Biochemist: The target is the large ribosomal subunit protein bL25 from Enterobacterales.

Target sequence: MLTIKANLRIYHKKGATRRLRKQNKCPAVIYNRGQEPSIPIILNQNDILHPEAVIQLYKNNVILLFIENQQPITVKVQELQYHPFKSKLIHIDFTRV

Starting minibinder: SEEGLNRFVLRLADEAEEVAEEARRRRVSREEMRNLRKQLRFFQGLLKYMENEAVRERLKRAIEAYKRALDAQ

This is the structural model for those sequences.
């Protein structure tokens, strides 16, 4: 099972995600089932941009997220955007499972 | 999905051949060189996990195109 460390992000203004991409980070969101609000997070590109991780993300395998100060949660990829020229993931949407 | 992965890799391979052709026509910066080498290693790593023969062949062609572009610098 692929395991990824994540940090919570305070998401409150335009341009914040652009700065994260410059810092070798990938913005992501966890969508909960039901009425719970989504959880915006930050991933390190180094933890997700390698062949084994990419394969598991695209094959829709269950992934374990270790979010700071929280119990780990299980997710699957809902949507993934990749930048072919910059070798970076632009954004990941997860669904809690 | 396996199909989603295959489509992703095919798209990467197509774009990689275009990137390689563009890079061969000019001198790239040191940063661009590092990115090309990083992407080449990424493609080579992906090849180890791809099972579809047509996808594997397209990825191999993209890898060779990148190698030629780097050698031309």
């Amino acid at each position: 099972m692929l395991t990824i460390k994540a940090n919570l992000r305070i998401y409150h203004k335009k341009g914040a995600t652009r700065r994260l991409r410059k810092q070798n980070k990938c913005p992501a969101v966890i969508y909960n089932r039901g009425q719970e609000p989504s959880i915006p997070i930050i991933l390190n590109q180094n933890d997700i941009l390698h062949p084994e991780a990419v394969i598991q993300l695209y094959k829709n395998n269950v992934i374990l997220l270790f979010i700071e100060n929280q119990q780990p949660i299980t997710v699957k990829v809902q949507e993934l955007q990749y930048h072919p020229f910059k070798s970076k993931l632009i954004h990941i949407d997860f669904t809690r499972v | 999905s396996e199909e989603g992965l295959n489509r992703f890799v095919l798209r990467l391979a197509d774009e990689a051949e275009e990137v390689a052709e563009e890079a061969r026509r000019r001198r790239v910066s040191r940063e661009e060189m590092r990115n090309l080498r990083k992407q080449l290693r990424f493609f080579q790593g992906l090849l180890k996990y791809m099972e579809n023969e047509a996808v594997r062949e397209r990825l191999k062609r993209a890898i060779e195109a990148y190698k030629r572009a780097l050698d031309a610098q």

Structural biologist: Every structure and binding effect we discuss is computed, not measured.

Biochemist: Would the binder edit Leu12→Phe count as affinity maturation?

Structural biologist: No, it erodes predicted affinity. Leu12, in helix 1, rests against target Tyr82. Phenylalanine keeps that contact and reaches target Pro84, while binder Phe42 picks up target His50. These added contacts don't explain the loss, and the starting design remains the baseline.

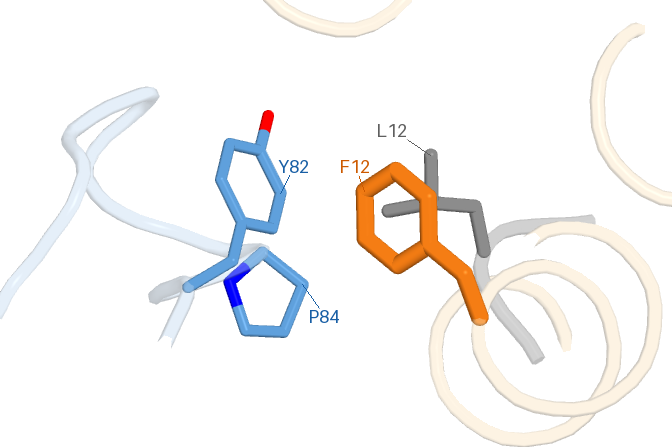
Leu12→Phe, with the old side chain gray, the new one orange, and target Tyr82 and Pro84 blue. Only one of the repeated predictions is pictured each time, with dashes for its possible hydrogen bonds; the text goes by what most predictions agree on, which may be fewer bonds.

Biochemist: How does a mutant with Phe8→Ile and Phe42→Trp bind compared with the baseline?

Structural biologist: Far more weakly, by prediction. In the baseline, Phe8 in helix 1 meets target Tyr58 and Tyr82, while Phe42 in helix 2 covers target Pro51, Val54 and Tyr82. The mutant cannot be placed reliably. Resizing both side chains may spoil a hydrophobic fit, but I can't separate their effects.

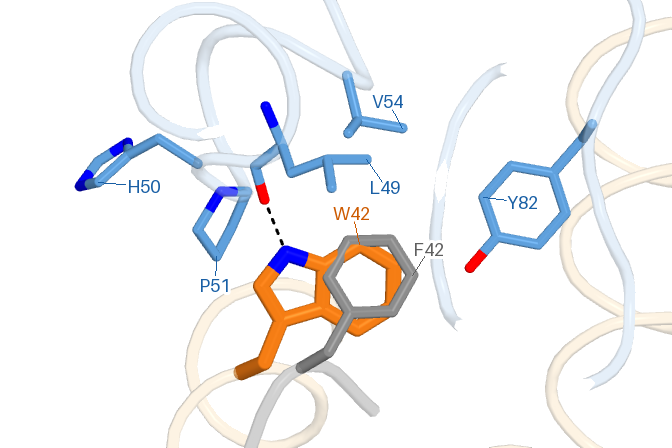
Phe42→Trp with target Leu49, His50, Pro51, Val54 and Tyr82.

Biochemist: Briefly, how does Leu46→Ile change binding?

Structural biologist: It boosts predicted binding, so it joins the baseline. This helix 2 position keeps target Pro51 and Ile55 and adds Val54. Branching nearer the backbone seems to suit that nonpolar patch, even though binder Gln39 loses its hydrogen bonds to target Tyr82 and Ser87.

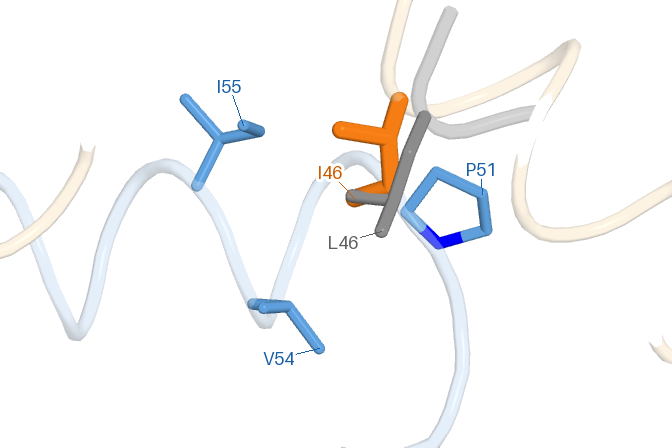
Leu46→Ile with target Pro51, Val54 and Ile55.

Biochemist: Is Lys38→Gly with Gln39→Phe a gain, a loss or neutral?

Structural biologist: A predicted loss. In helix 2, Lys38 grazes target Ser87, whereas glycine holds no lasting contact. Position 39 extends from target Phe85 to Lys86 and Ser87 as well. Glycine's flexibility may weaken the helix, but either edit could be responsible.

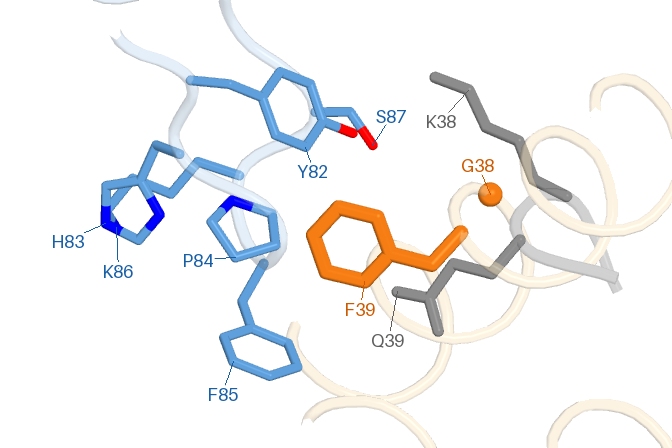
Gln39→Phe and Lys38→Gly with the target stretch from Tyr82 to Ser87.

Biochemist: True or false: Gly4→Leu would favor binding over the baseline.

Structural biologist: False; computed binding is about the same. Gly4, in helix 1, only brushes target Tyr58. Leucine settles against that residue, but with no evident benefit, so the baseline keeps glycine.

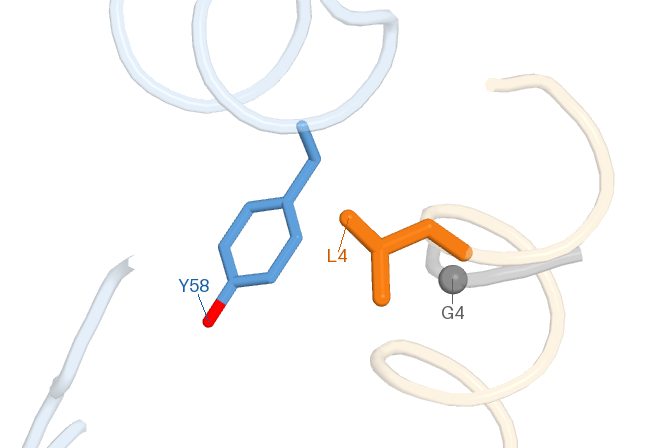
Gly4→Leu with target Tyr58.

Biochemist: Would Glu15→Gln mature affinity?

Structural biologist: No, predicted affinity stays flat, and the baseline stands. This helix 1 side chain trades target Phe85 for Pro84. Glutamine is similar in size but uncharged, so the negative charge appears dispensable in this design.

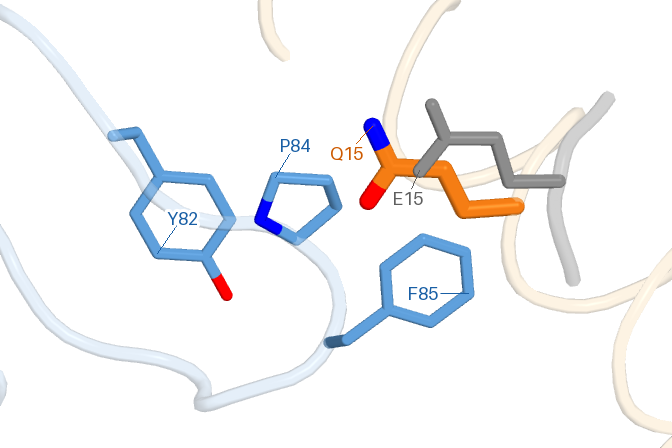
Glu15→Gln with target Tyr82, Pro84 and Phe85.

Biochemist: How does the Ala16→Gln mutant compare?

Structural biologist: It is expected to bind more weakly than the baseline. Ala16, in helix 1, lightly touches target Phe85, while glutamine hydrogen-bonds to the backbone of target Pro84. Perhaps that bond doesn't repay the cost of accommodating a longer, polar side chain.

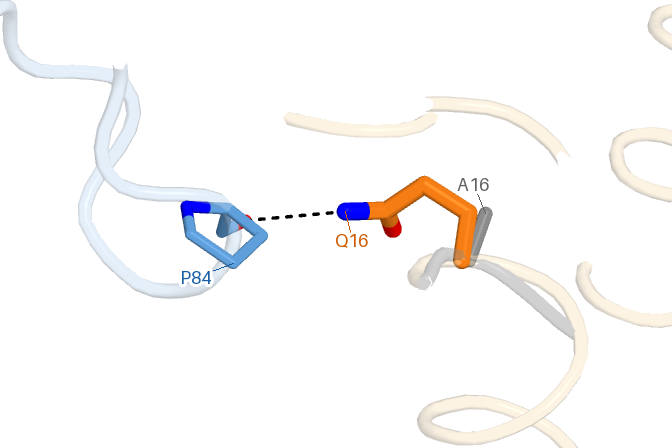
Ala16→Gln with target Pro84, the old binder overlaid on the new pose.

Biochemist: What do Phe8→Ile and Phe42→Met together do to binding?

Structural biologist: They erode modelled binding, and the binder docks differently. Position 8 leaves target Val54, Tyr58 and Tyr82 for target Ile39, Ile67 and Ile73. Position 42 leaves target Pro51, Val54 and Pro84 for target Pro37 and Pro40. Both mutants replacing these phenylalanines lose the pose, suggesting that at least one ring anchors it.

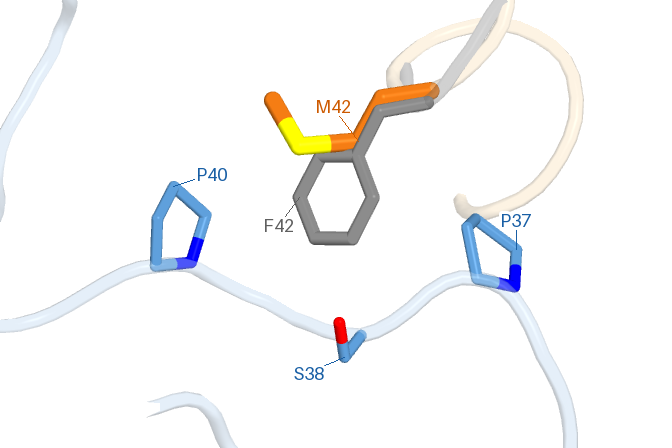
Phe42→Met with target Pro37, Ser38 and Pro40, the old binder overlaid on the new pose.

Biochemist: Gain, loss or neutral for Gly4→Leu with Gln39→Phe?

Structural biologist: A predicted gain, and both enter the baseline. Leu4 again firms up the contact with target Tyr58, while position 39 moves from target Phe85 to Tyr82 and Pro84, rings well suited to an aromatic partner. The pose shifts, bringing binder Phe8, Val19 and Glu22 against target Leu80, Pro84 and Phe85, respectively. Since Gly4→Leu alone is neutral, Phe39 appears to make the difference, at least alongside Leu4.

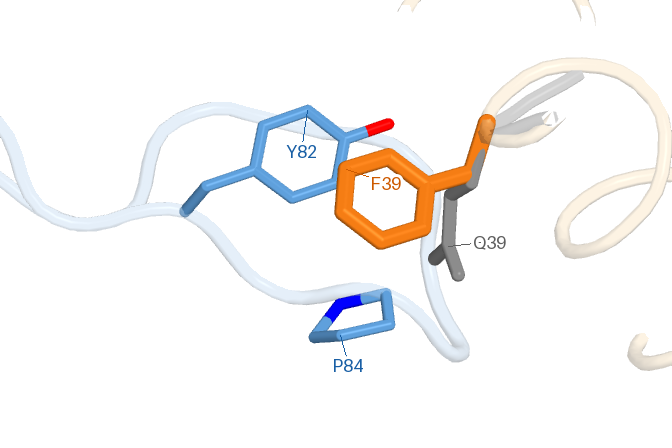
Gln39→Phe with target Tyr82 and Pro84, the old binder overlaid on the new pose.

Biochemist: True or false: Glu15→Gln with Leu47→Ala would favor binding.

Structural biologist: False; the pair is predicted to disfavor it strongly. Glu15 now skims target Tyr82, and glutamine hydrogen-bonds to that residue's backbone. Position 47, in helix 2, has no stable target contact either way. Binder Phe42 and Tyr49 even gain target Leu49 and Pro51, respectively, so the contacts leave the drop unexplained.

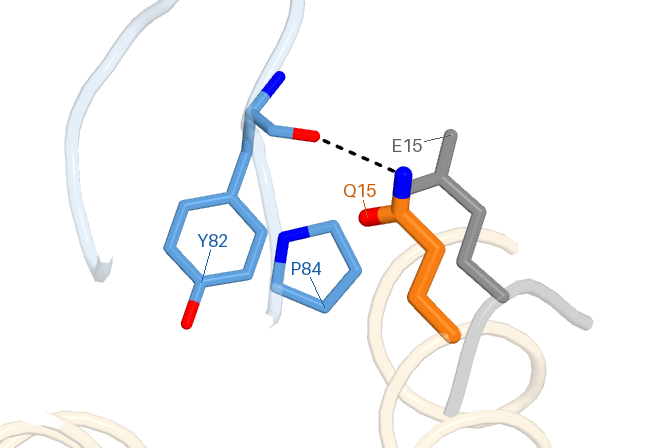
Glu15→Gln with target Tyr82 and Pro84.

Biochemist: Would Glu15→Gln with Ala54→Glu be affinity-maturing?

Structural biologist: No, computed affinity falls sharply. Gln15 again turns a light touch on target Tyr82 into a backbone hydrogen bond, and binder position 54, in helix 3, engages the target in neither form. Binder Glu32 loses target Phe85 and binder Leu36 loses target Pro84, so a looser hold on that loop may contribute.

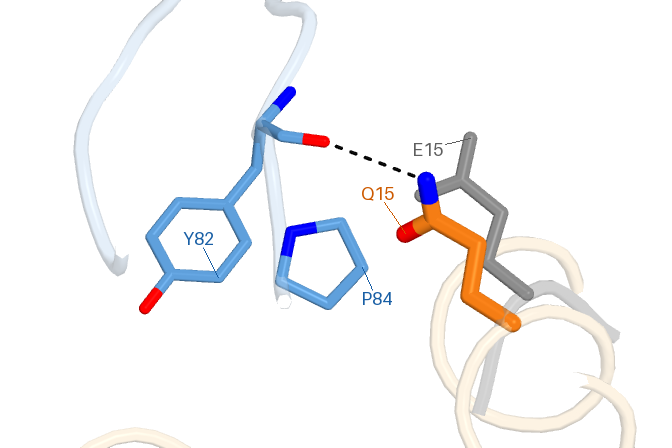
Glu15→Gln beside target Tyr82 and Pro84.

Biochemist: How does the Arg11→Lys mutant bind relative to the baseline?

Structural biologist: Much more weakly, by prediction. Arg11, in helix 1, brushes target Tyr58, Glu79 and Leu80; lysine brushes only Glu79. Target Ser87 swaps binder Lys38 for Phe39, and binder Ser1 gains a backbone hydrogen bond to target Asn61. With charge preserved, arginine's reach and broad guanidinium group may be what matters.

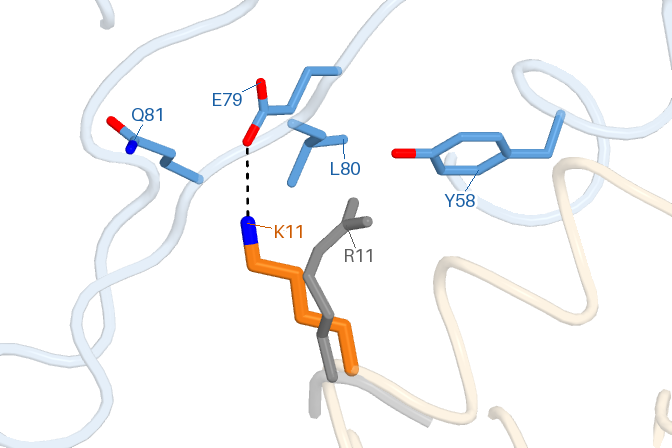
Arg11→Lys with target Tyr58, Glu79, Leu80 and Gln81.

Biochemist: What does Glu15→Gln with Val28→Leu do?

Structural biologist: It erodes predicted binding. Gln15 bonds to the backbone of target Tyr82 and leans on Pro84, while binder loop position 28 loses its faint contact with target Phe85. Binder Tyr49 gains a hydrogen bond to target Glu52, but binder Asn35 and Leu36 release target Ser87 and Pro84, which may outweigh the new bonds.

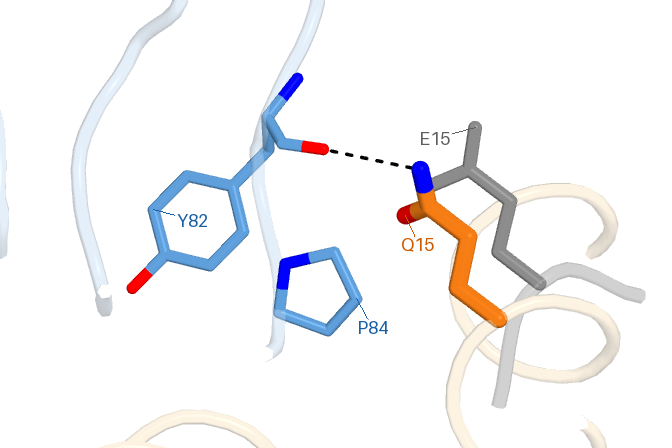
Glu15→Gln near target Tyr82 and Pro84.

Biochemist: How would you label Lys38→Gly alone: gain, loss or neutral?

Structural biologist: A large predicted loss. Lys38 now lies against target Ser87, which glycine hardly reaches. Binder Glu32 and Asn35 lose target Phe85, and binder Phe8 loses target Leu80, although binder Glu15 gains target Pro84 and binder Asn35 a backbone hydrogen bond to target Ser87. Lysine probably provides both packing and helix stability.

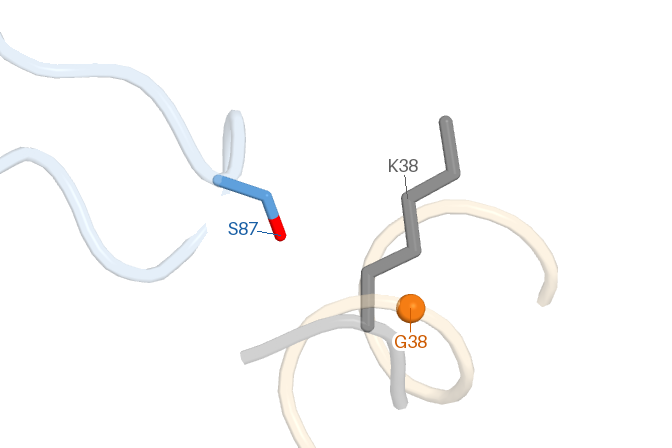
Lys38→Gly with target Ser87.

Biochemist: True or false: Leu47→Ala alone would favor binding.

Structural biologist: False; modelled binding is far weaker. Neither side chain holds on to the target. Binder Leu36 loses target Pro84, while binder Ser1 and Glu15 gain hydrogen bonds to target Asn61 and Tyr82. That hardly explains the drop; Leu47 may instead support the binder's own fold. This edit could account for the earlier loss alongside Glu15→Gln.

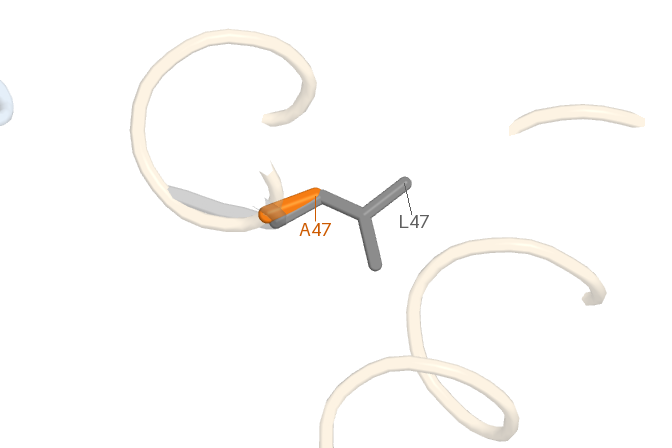
Leu47→Ala, with no target residue close enough to draw.

Biochemist: Would combining Glu15→Gln and Lys38→Gly mature affinity?

Structural biologist: No, expected affinity drops steeply. Gln15 makes its bond to the backbone of target Tyr82, but position 38 nearly lets go of target Ser87. Binder Glu32 and Asn35 lose target Phe85, and binder Leu36 loses target Pro84. Glutamine evidently doesn't rescue the glycine edit.

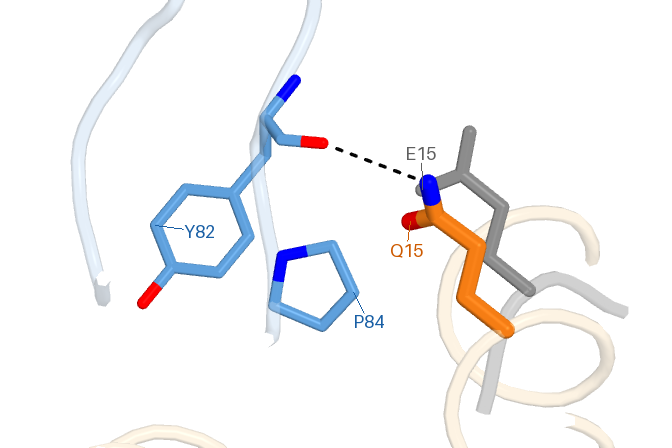
Glu15→Gln alongside target Tyr82 and Pro84.

Biochemist: How does a mutant with Phe43→Leu and Ala54→Glu compare with the baseline?

Structural biologist: It is predicted to bind far more tightly, and both edits are kept. Neither binder position, 43 in helix 2 or 54 in helix 3, has a persistent target contact before or after. Binder Asn35 gains a hydrogen bond to target Ser87. Adjusted packing within the binder might present helix 2 better, but neither edit appears alone, so neither gets the credit.

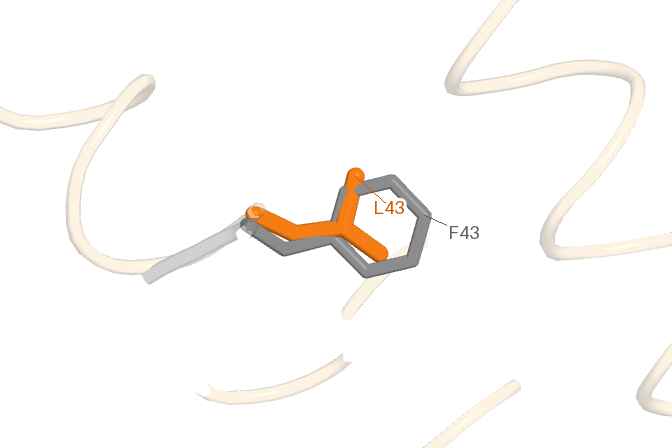
Phe43→Leu, with no target residue near enough to show.

Biochemist: And how does Glu15→Ser change binding?

Structural biologist: It leaves predicted binding about as is, so glutamate stays. Glu15 rests on target Pro84 in this baseline, and the shorter serine gives up that contact, which suggests it contributes little.

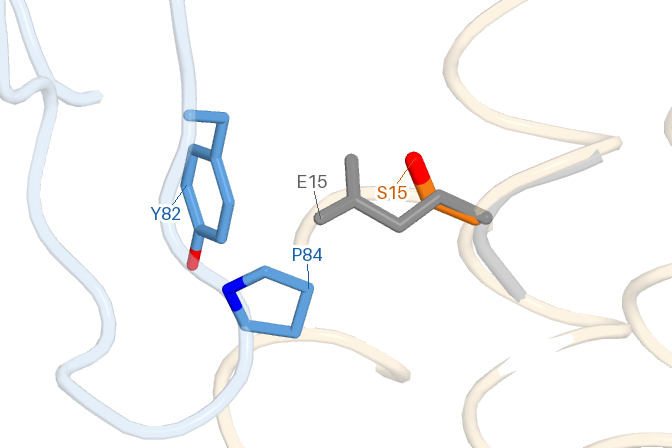
Glu15→Ser with target Tyr82 and Pro84.

Biochemist: Which design comes out best overall?

Structural biologist: The one carrying Gly4→Leu, Gln39→Phe, Phe43→Leu, Leu46→Ile and Ala54→Glu. It is predicted to bind far better than the start, with a confidently modelled interface.

Final sequence: SEELLNRFVLRLADEAEEVAEEARRRRVSREEMRNLRKFLRFLQGILKYMENEEVRERLKRAIEAYKRALDAQ

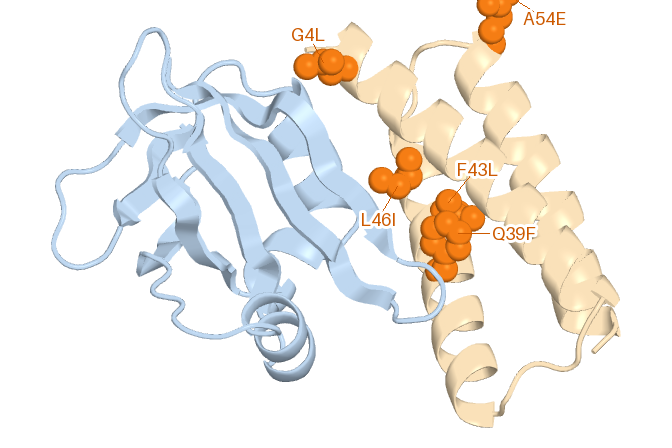
The final complex, with the target pale blue, the binder pale orange, and side chains that differ from the start as orange spheres.

Biochemist: So what does this target want from a binder?

Structural biologist: The predictions favor hydrophobic coverage of two neighboring areas. The target's helical patch of Pro51, Val54, Ile55 and Tyr58 takes the binder's aromatic Phe8, Phe42 and Tyr49, its Leu5, and isoleucine in preference to leucine at 46. The target stretch from Tyr82 to Ser87 takes binder Phe39, introduced with Leu4, and nonpolar Val19 and Leu36, with binder Asn35 hydrogen-bonding and Lys38 packing alongside. Salt bridges join binder Arg11 to target Glu79, and binder Glu2 and Glu51 to target Lys59. Away from the interface, the predictions favor binder Leu47 and the pairing of Leu43 with Glu54.

They disfavor replacing binder Phe8 and Phe42 together, bulkier residues such as phenylalanine at 12 or glutamine at 16, lysine at 11, glycine at 38 and alanine at 47. Single edits at binder position 15 bring nothing, and an added contact or hydrogen bond is no guarantee of better predicted binding.